Designing a nanobody against ribosomal protein uL22

The target is large ribosomal subunit protein uL22, or possibly one domain of it: METIAKHRYARTSAQKARLVADLIRGKKVAQALEILTFTNKKAAALVKKVLESAIANAEHNDGADIDDLKVAKIFVDEGPSMKRVMPRAKGRADRILKRTSHITVVVSDR

The starting binder is a nanobody: DVQLQASGGGSVQAGGSLRLSCVASQNISYFPIMGWYRQVPGSQRERVALIISDRALAAGSVEGRFTISRDNAKNSIYLQMNNLKPEDSAVYYCRAHRSGFYWGQGTQVTVSS

A model of the two together, with the target as the first chain:
């Protein structure tokens, strides 16, 4: 059984999120959550929320035993870049490019 | 090595409420998954509620009546049990999961008609 969770338009670059994804791929979900909890990166907090949703959905909707769940797949797609306006001194405003990503986590008991 | 101490059980009439507590010997922020299980003699333990980080889930048989919560400052999780029914009578156990499983001692809940 597989259960999927997705977070689209996450406010982190795909490169940063992929580094975090590599830490937990294939791990049991409790171990993956522990790793993410102690990883001091913004992307880790975002990945953790997606993993939490996947675990909860697997347990609640599919009756999965949490003790058997692992991160079967995790991948990150590059999302659109979002333009932001940053105020500057002397009445000027800069336009800055904020990257986004789409984080997908699949948990499975197989 | 962590120790879990469950308490708060007792006898109550149907429709009543109880609040179970589970105190850990270590900081519970290090246990991403914790929960409450119950067992009637002669049966296997069954899951009653889980808390995954900050997300609480209850088994369907107790959904809307039981609420799990976490208080990191007190190193505790709780099970608020409302509208209790005789079929809720059991020994209740707390469990913490990190890289292994840690069980608390049980606390008896008895619900009379």
């Amino acid at each position: 059984m597989e259960t999927i969770a997705k977070h689209r338009y996450a406010r982190t670059s795909a490169q940063k999120a992929r580094l975090v994804a590599d830490l937990i791929r294939g791990k049991k979900v409790a171990q993956a959550l522990e790793i993410l909890t102690f990883t001091n990166k913004k992307a880790a907090a975002l990945v953790k929320k997606v993993l939490e949703s996947a675990i909860a959905n697997a347990e609640h909707n599919d009756g999965a035993d949490i003790d058997d769940l692992k991160v079967a797949k995790i991948f990150v797609d590059e999302g659109p870049s979002m333009k932001r306006v940053m105020p500057r001194a002397k009445g000027r405003a800069d336009r800055i490019l904020k990257r986004t990503s789409h984080i997908t986590v699949v948990v499975s008991d197989r | 090595d962590v120790q879990l101490q469950a308490s708060g059980g007792g006898s109550v009439q149907a429709g009543g409420s109880l609040r179970l507590s589970c105190v850990a010997s270590q900081n519970i922020s290090y246990f991403p998954i914790m929960g409450w299980y119950r067992q009637v003699p002669g049966s296997q333990r069954e899951r009653v509620a889980l808390i995954i980080s900050d997300r609480a889930l209850a088994a369907g048989s107790v959904e809307g009546r039981f609420t799990i919560s976490r208080d990191n400052a007190k190193n505790s999780i709780y099970l608020q049990m409302n509208n209790l029914k005789p079929e809720d009578s059991a020994v209740y156990y707390c469990r913490a999961h990190r890289s292994g499983f840690y069980w608390g001692q049980g606390t008896q809940v008895t619900v009379s008609s």

The site is a helical surface where target Ala30, Leu33, Phe38, Ile55, Ala56 and Ile66 offer nonpolar contact, and Glu34, Glu52, Glu59 and Asp67 offer negative charge. Residues are numbered sequentially along each chain, not by an antibody scheme. All structures and binding effects here come from computation rather than measurement. Each variant is built on, and compared with, the best design so far.

Binder Pro32 in CDR1 rests on target Ala30 and Leu33, and Leu50 in CDR2 on target Glu59 and Ile66. What follows from p.Pro32Tyr and p.Leu50Glu?

Prediction: The pair is expected to reduce affinity and is not kept. No reliable pose emerges, but a glutamate beside target Glu59 could be repelled.

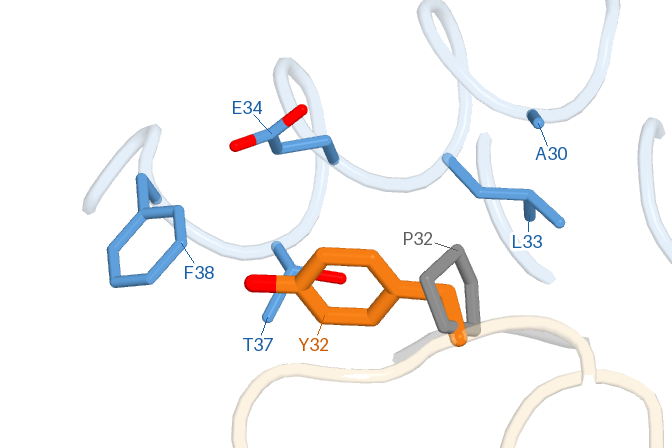
The p.Pro32Tyr edit near target Ala30, Leu33 and Phe38, with the old side chain gray, the new one orange and target residues blue. Each close-up shows one of several predicted models, with close polar atoms joined by dashes; a bond that most other predictions lack is treated as absent in the text.

Binder Ser53 hydrogen-bonds to target Glu52, while Leu50 meets target Glu59 and Ile66. How does a variant with p.Leu50Ile and p.Ser53Lys fare?

Prediction: It is predicted to destabilize the complex greatly and is dropped. The pose is uncertain; lysine may be too long here, or may be repelled by nearby target Lys48.

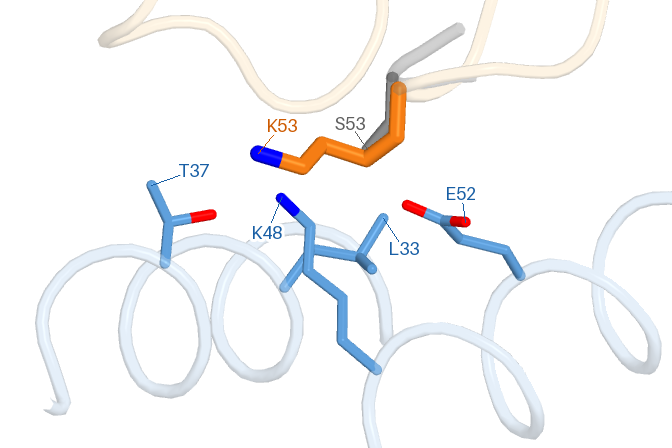
The p.Ser53Lys edit near target Lys48 and Glu52, with the variant laid onto the earlier design's pose.

Binder Ser53 bonds to target Glu52, Asp54 has no steady partner, and Ser99 in CDR3 grazes target Glu34. What do p.Ser53Gly, p.Asp54Glu and p.Ser99Gly do?

Prediction: They are expected to enhance affinity, and all carry forward. Gly53 only brushes Glu52 and Glu54 stays free, but the Gly99 backbone hydrogen-bonds to Glu34, and binder Arg55 now meets target Ser53. Glycine may let the loops settle closer, though no edit is isolated.

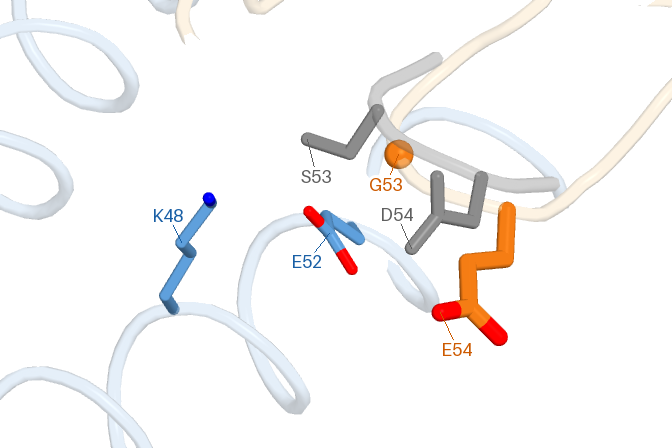
The p.Ser53Gly and p.Asp54Glu edits near target Lys48 and Glu52.

Binder Tyr30 lies against target Phe38, Leu50 against target Glu59 and Ile66, and Arg55 bonds to target Ser53. What about p.Tyr30Trp, p.Leu50Asn and p.Arg55Gln?

Prediction: The predicted effect is negative, so none is kept. Trp30 retains Phe38, Asn50 hydrogen-bonds to Glu59, and Gln55 shifts to target Ala56. Binder Arg98 loses its salt bridge to target Glu34 and Ile33 leaves Ile66, which may outweigh the new bond.

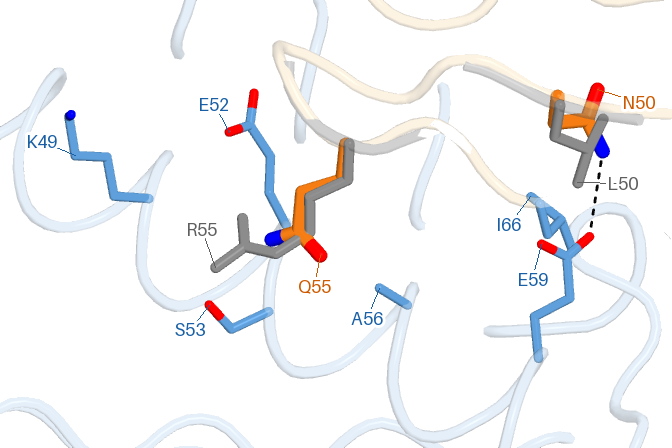
The p.Arg55Gln and p.Leu50Asn edits near target Ser53, Ala56, Glu59 and Ile66.

Binder Leu57 touches target Ala56 and Glu59, and His97 touches target Ala30. What is the effect of p.Leu57Val with p.His97Tyr?

Prediction: This variant is predicted to boost binding and becomes the best design so far. Val57 meets target Ala56 and His60, while Tyr97 spans target Ala30, Gln31 and Glu34. The larger ring plausibly covers more helix, though the edits share the credit. Binder Arg55 also switches its bond to target Asn57.

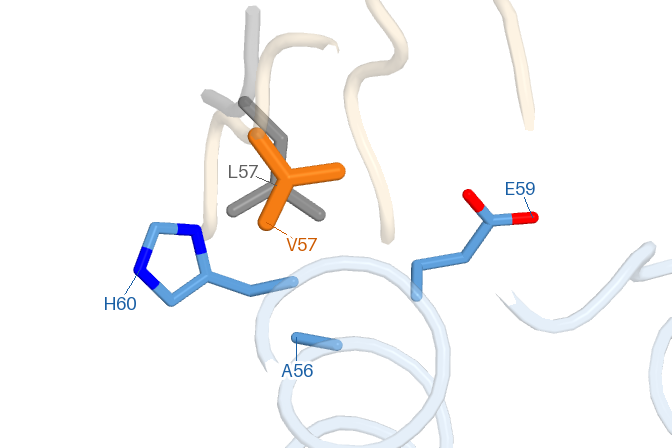
The p.Leu57Val edit near target Ala56, Glu59 and His60.

Binder Tyr30 contacts target Phe38, Glu54 skims target Glu52, and the Gly99 backbone bonds to target Glu34. Do p.Tyr30Met, p.Glu54Pro and p.Gly99Asn matter?

Prediction: Together they are predicted to be neutral and are not adopted. Met30 reaches target Thr37 as well as Phe38, Pro54 still skims Glu52, and Asn99 keeps the backbone bond, which evidently does not require glycine.

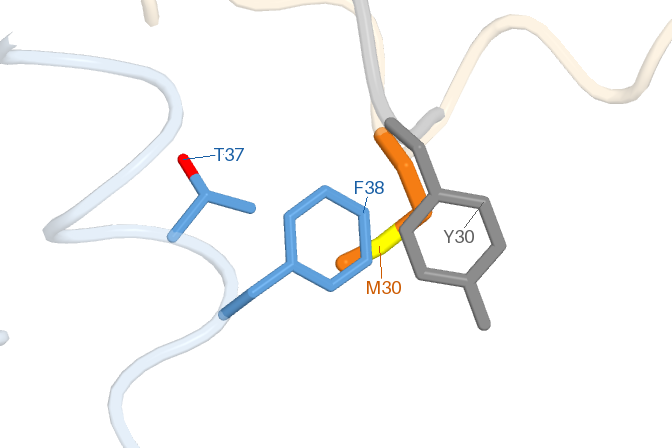
The p.Tyr30Met edit near target Thr37 and Phe38.

Binder Pro32 sits on target Leu33 and Glu34, Arg98 pairs with Glu34 and leans on target Phe38, and Phe101 covers target Ala30 and Ile66. What happens with p.Pro32Asn, p.Arg98Ile and p.Phe101Glu?

Prediction: The set is predicted to be strongly deleterious and is discarded. Asn32 hydrogen-bonds to target Thr37 and Lys48, but Ile98 hardly reaches Glu34 and Glu101 has no steady contact. Losing both a salt bridge and nonpolar packing probably costs more than the new bonds return.

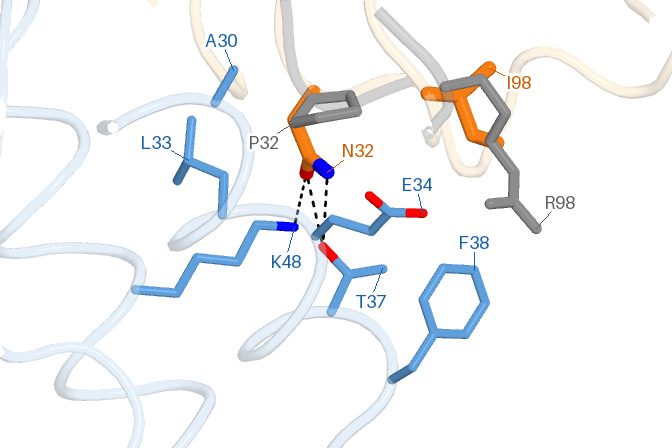
The p.Pro32Asn and p.Arg98Ile edits near target Leu33, Glu34, Thr37 and Lys48.

Binder Ile33 nestles against target Ala30, Leu33 and Ile66, Leu50 against target Glu59 and Ile66, and Arg98 against target Glu34 and Phe38. What comes of p.Ile33Thr, p.Leu50Lys and p.Arg98Ile?

Prediction: Affinity is expected to fall sharply, and the variant is set aside. No dependable pose is found. The edits likely weaken the nonpolar center while removing the charge that pairs with Glu34.

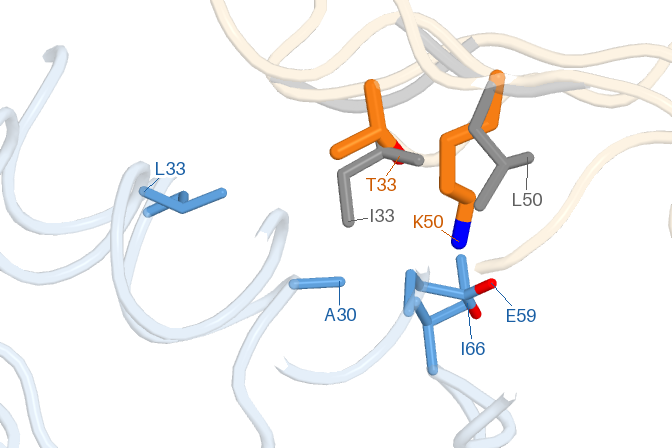
The p.Leu50Lys and p.Ile33Thr edits near target Leu33, Glu59 and Ile66, with the variant laid onto the earlier design's pose.

Binder Leu50 contacts target Glu59 and Ile66, Ile52 contacts target Glu52, Ile55 and Ala56, and Arg55 contacts target Ala56 and Asn57. How do p.Leu50Lys, p.Ile52Lys and p.Arg55Val affect the complex?

Prediction: They are predicted to destabilize it severely and are not retained. The pose is again unresolved. Despite the nearby glutamates, burying two lysines against nonpolar surface is probably costly.

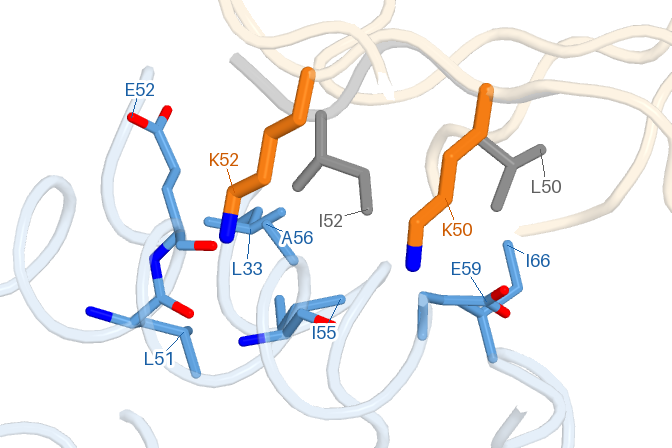
The p.Ile52Lys and p.Leu50Lys edits near target Glu52, Ile55, Glu59 and Ile66, with the variant laid onto the earlier design's pose.

Binder Tyr30 meets target Phe38, Pro32 meets target Leu33 and Glu34, and Leu50 meets target Glu59 and Ile66. What results from p.Tyr30Phe, p.Pro32Phe and p.Leu50Val?

Prediction: The predicted effect is strongly negative, so the edits are dropped. Phe30 and Val50 keep the old partners, and Phe32 adds target Thr37 and Phe38. However, binder Arg98 loses Glu34 and Phe38, suggesting that the ring at 32 crowds it out.

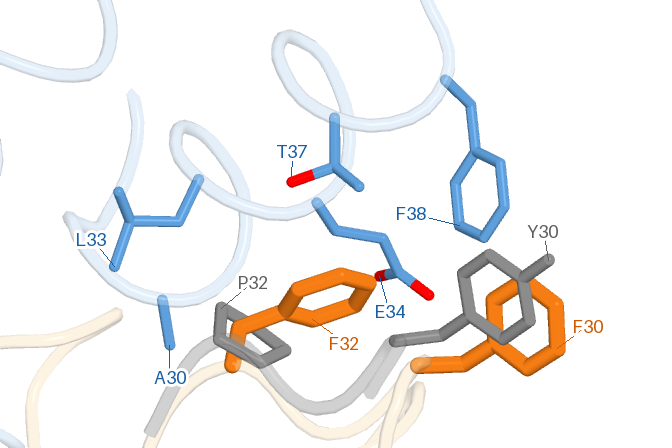
The p.Pro32Phe and p.Tyr30Phe edits near target Leu33, Glu34, Thr37 and Phe38.

Binder Ile52 touches target Glu52, Ile55 and Ala56, Ala58 grazes target His60, and Tyr97 covers target Ala30, Gln31 and Glu34. What about p.Ile52Pro, p.Ala58Asn and p.Tyr97Phe?

Prediction: This variant is predicted to diminish binding greatly and is not kept. Phe97 preserves the tyrosine's contacts, but Asn58 has no steady partner and Pro52 holds only Ile55. Proline may distort CDR2, since binder Arg55 also loses its bond to target Asn57.

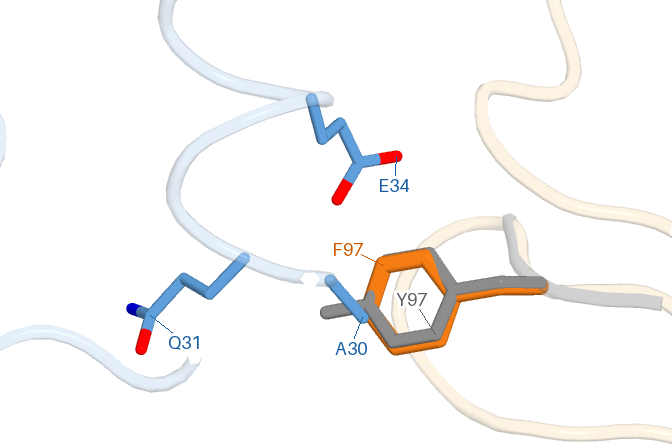
The p.Tyr97Phe edit near target Ala30, Gln31 and Glu34.

Binder Ile52 lies on target Glu52, Ile55 and Ala56, while Arg55 touches Ala56 and bonds to target Asn57. What changes with p.Ile52Leu and p.Arg55Lys?

Prediction: Affinity is expected to stay about the same, and the best design so far stands. Leu52 keeps the same partners, and Lys55 meets target Glu52 and hydrogen-bonds to target Ser53. Similar chemistry appears to serve at both positions.

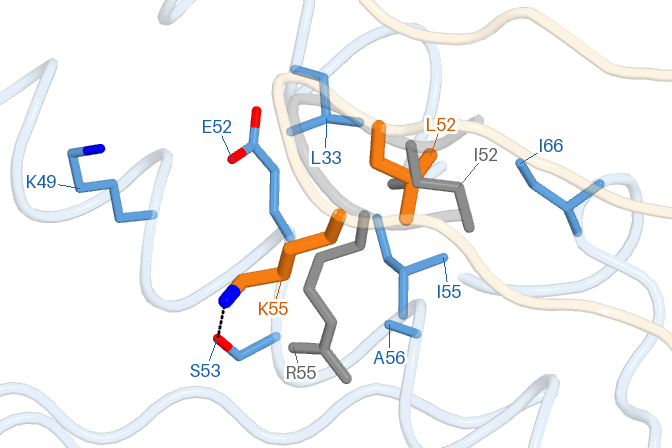
The p.Ile52Leu and p.Arg55Lys edits near target Glu52, Ser53, Ile55 and Ala56.

Binder Ile28, Phe31 and Ala56 make no steady contact with the target. What do p.Ile28Thr, p.Phe31Met and p.Ala56Ile do?

Prediction: They are predicted to be beneficial, and all carry forward. The new residues make no steady contact either. Binder Ile52 trades target Glu52 and Ala56 for Ile66, which Leu50 leaves, and the binder's Glu54 backbone bonds to target Glu52. The contacts do not clearly explain the gain, which may reflect altered loop shape.

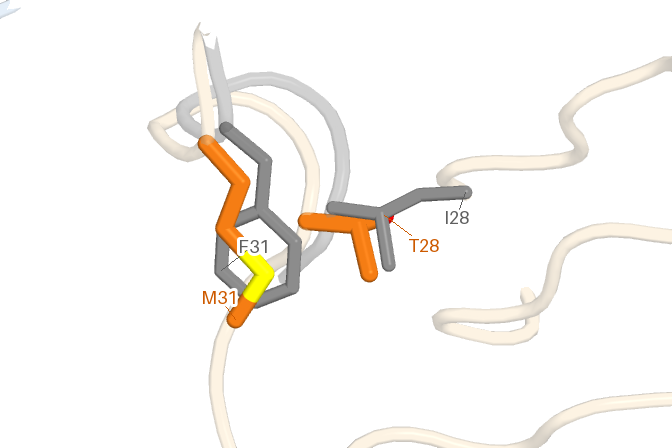
The p.Ile28Thr and p.Phe31Met edits, with no target residue close enough to draw.

Binder Ile52 now rests on target Ile55 and Ile66, the Glu54 backbone bonds to target Glu52, and Phe101 touches target Ala30. How do p.Ile52Phe, p.Glu54Arg and p.Phe101Gln fare?

Prediction: They are expected to reduce affinity and are left behind. Phe52 contacts target Glu52, Ile55 and Ala56, and Gln101 hydrogen-bonds to target Asp67. Arg54 loses the backbone bond and approaches target Lys49, so repulsion may contribute.

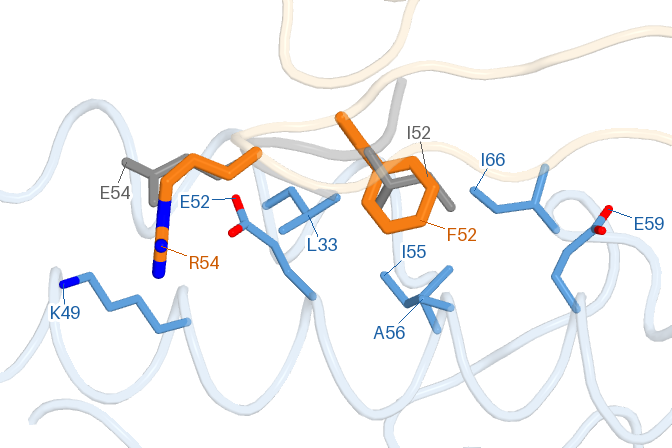
The p.Ile52Phe and p.Glu54Arg edits near target Lys49, Glu52, Ile55 and Ile66.

Binder Tyr30 touches target Phe38, Ile33 touches target Ala30, Leu33 and Ile66, and Tyr97 touches target Ala30, Gln31 and Glu34. What follows from p.Tyr30Gln, p.Ile33Trp and p.Tyr97Ser?

Prediction: The variant is predicted to be highly deleterious and is discarded. Gln30 keeps Phe38, Trp33 gains target Val29 and Asp67 but leaves Leu33, and Ser97 has no steady contact. Removing the ring at 97 and enlarging 33 probably both disturb the fit.

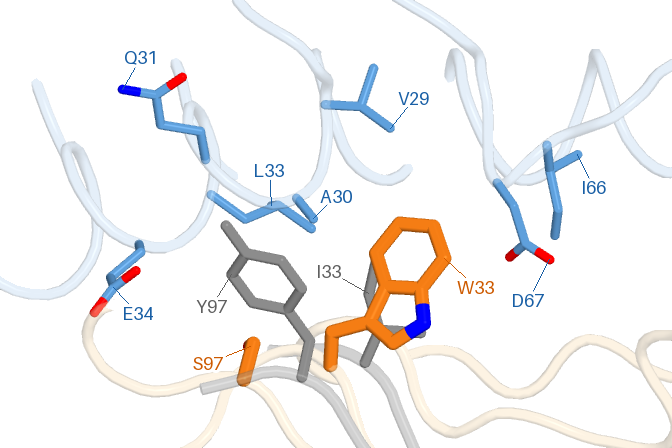
The p.Ile33Trp and p.Tyr97Ser edits near target Ala30, Leu33, Glu34 and Ile66.

Binder Tyr30 lies against target Phe38, and Gly53 just brushes target Glu52. What is the effect of p.Tyr30His and p.Gly53Tyr?

Prediction: The pair is predicted to diminish binding markedly and is not adopted. His30 keeps Phe38, while Tyr53 fits among target Leu33, Thr37, Lys48 and Glu52, hydrogen-bonding to Thr37 and the Leu33 backbone. Yet binder Glu54 loses its backbone bond and Arg98 loses target Glu34 and Phe38, so the tyrosine may wedge the partners apart.

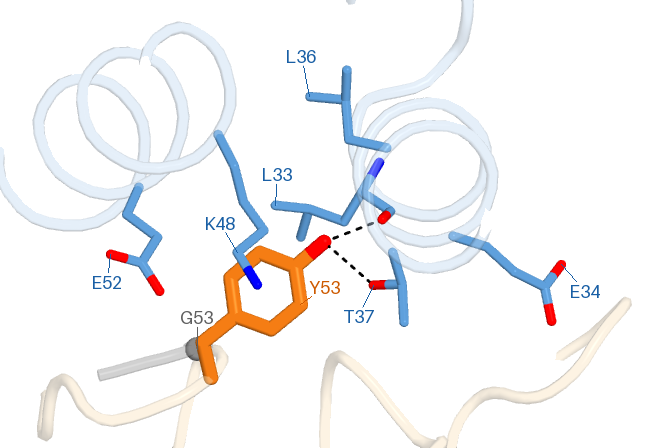
The p.Gly53Tyr edit near target Leu33, Thr37, Lys48 and Glu52.

The best design overall carries p.Ile28Thr, p.Phe31Met, p.Ser53Gly, p.Asp54Glu, p.Ala56Ile, p.Leu57Val, p.His97Tyr and p.Ser99Gly. It has a confidently modelled interface and is predicted to bind far better than the start.

Its sequence is: DVQLQASGGGSVQAGGSLRLSCVASQNTSYMPIMGWYRQVPGSQRERVALIIGERIVAAGSVEGRFTISRDNAKNSIYLQMNNLKPEDSAVYYCRAYRGGFYWGQGTQVTVSS

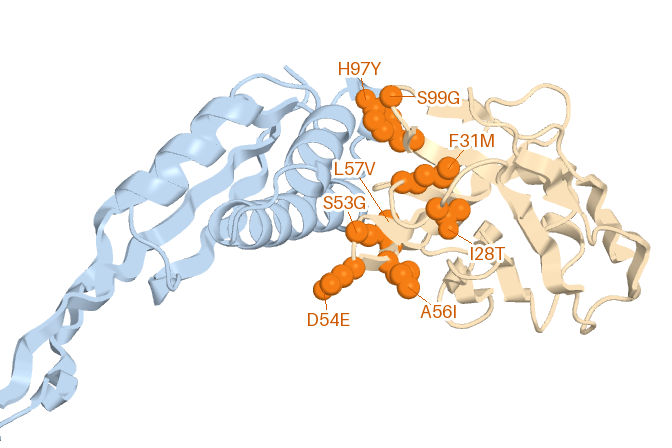
The whole final complex, with the target pale blue, the binder pale orange and side chains that differ from the start as orange spheres.

Because edits came in groups, lessons about single positions are inferences. The predictions favor a nonpolar center, with binder Ile33 and isoleucine or leucine at 52 covering target Leu33, Ile55 and Ile66, and Val57 on target Ala56. Rings at binder 97 and 101 suit the surface around target Ala30, and tyrosine or methionine at 30 suits target Phe38. Around this center, binder Arg47, Arg95 and Arg98 pair with target Glu59, Asp67 and Glu34, respectively. Arginine or lysine suits binder 55, and the backbones of 54 and 99 bond to target Glu52 and Glu34.

The predictions also favor keeping binder Pro32, Leu50 and a small residue at 53, although Leu50 makes no steady contact in the final model. They argue against lysine at binder 50 or 52, positive charge near target Lys48 and Lys49, and bulky additions that gain contacts while costing binder Arg98 its salt bridge.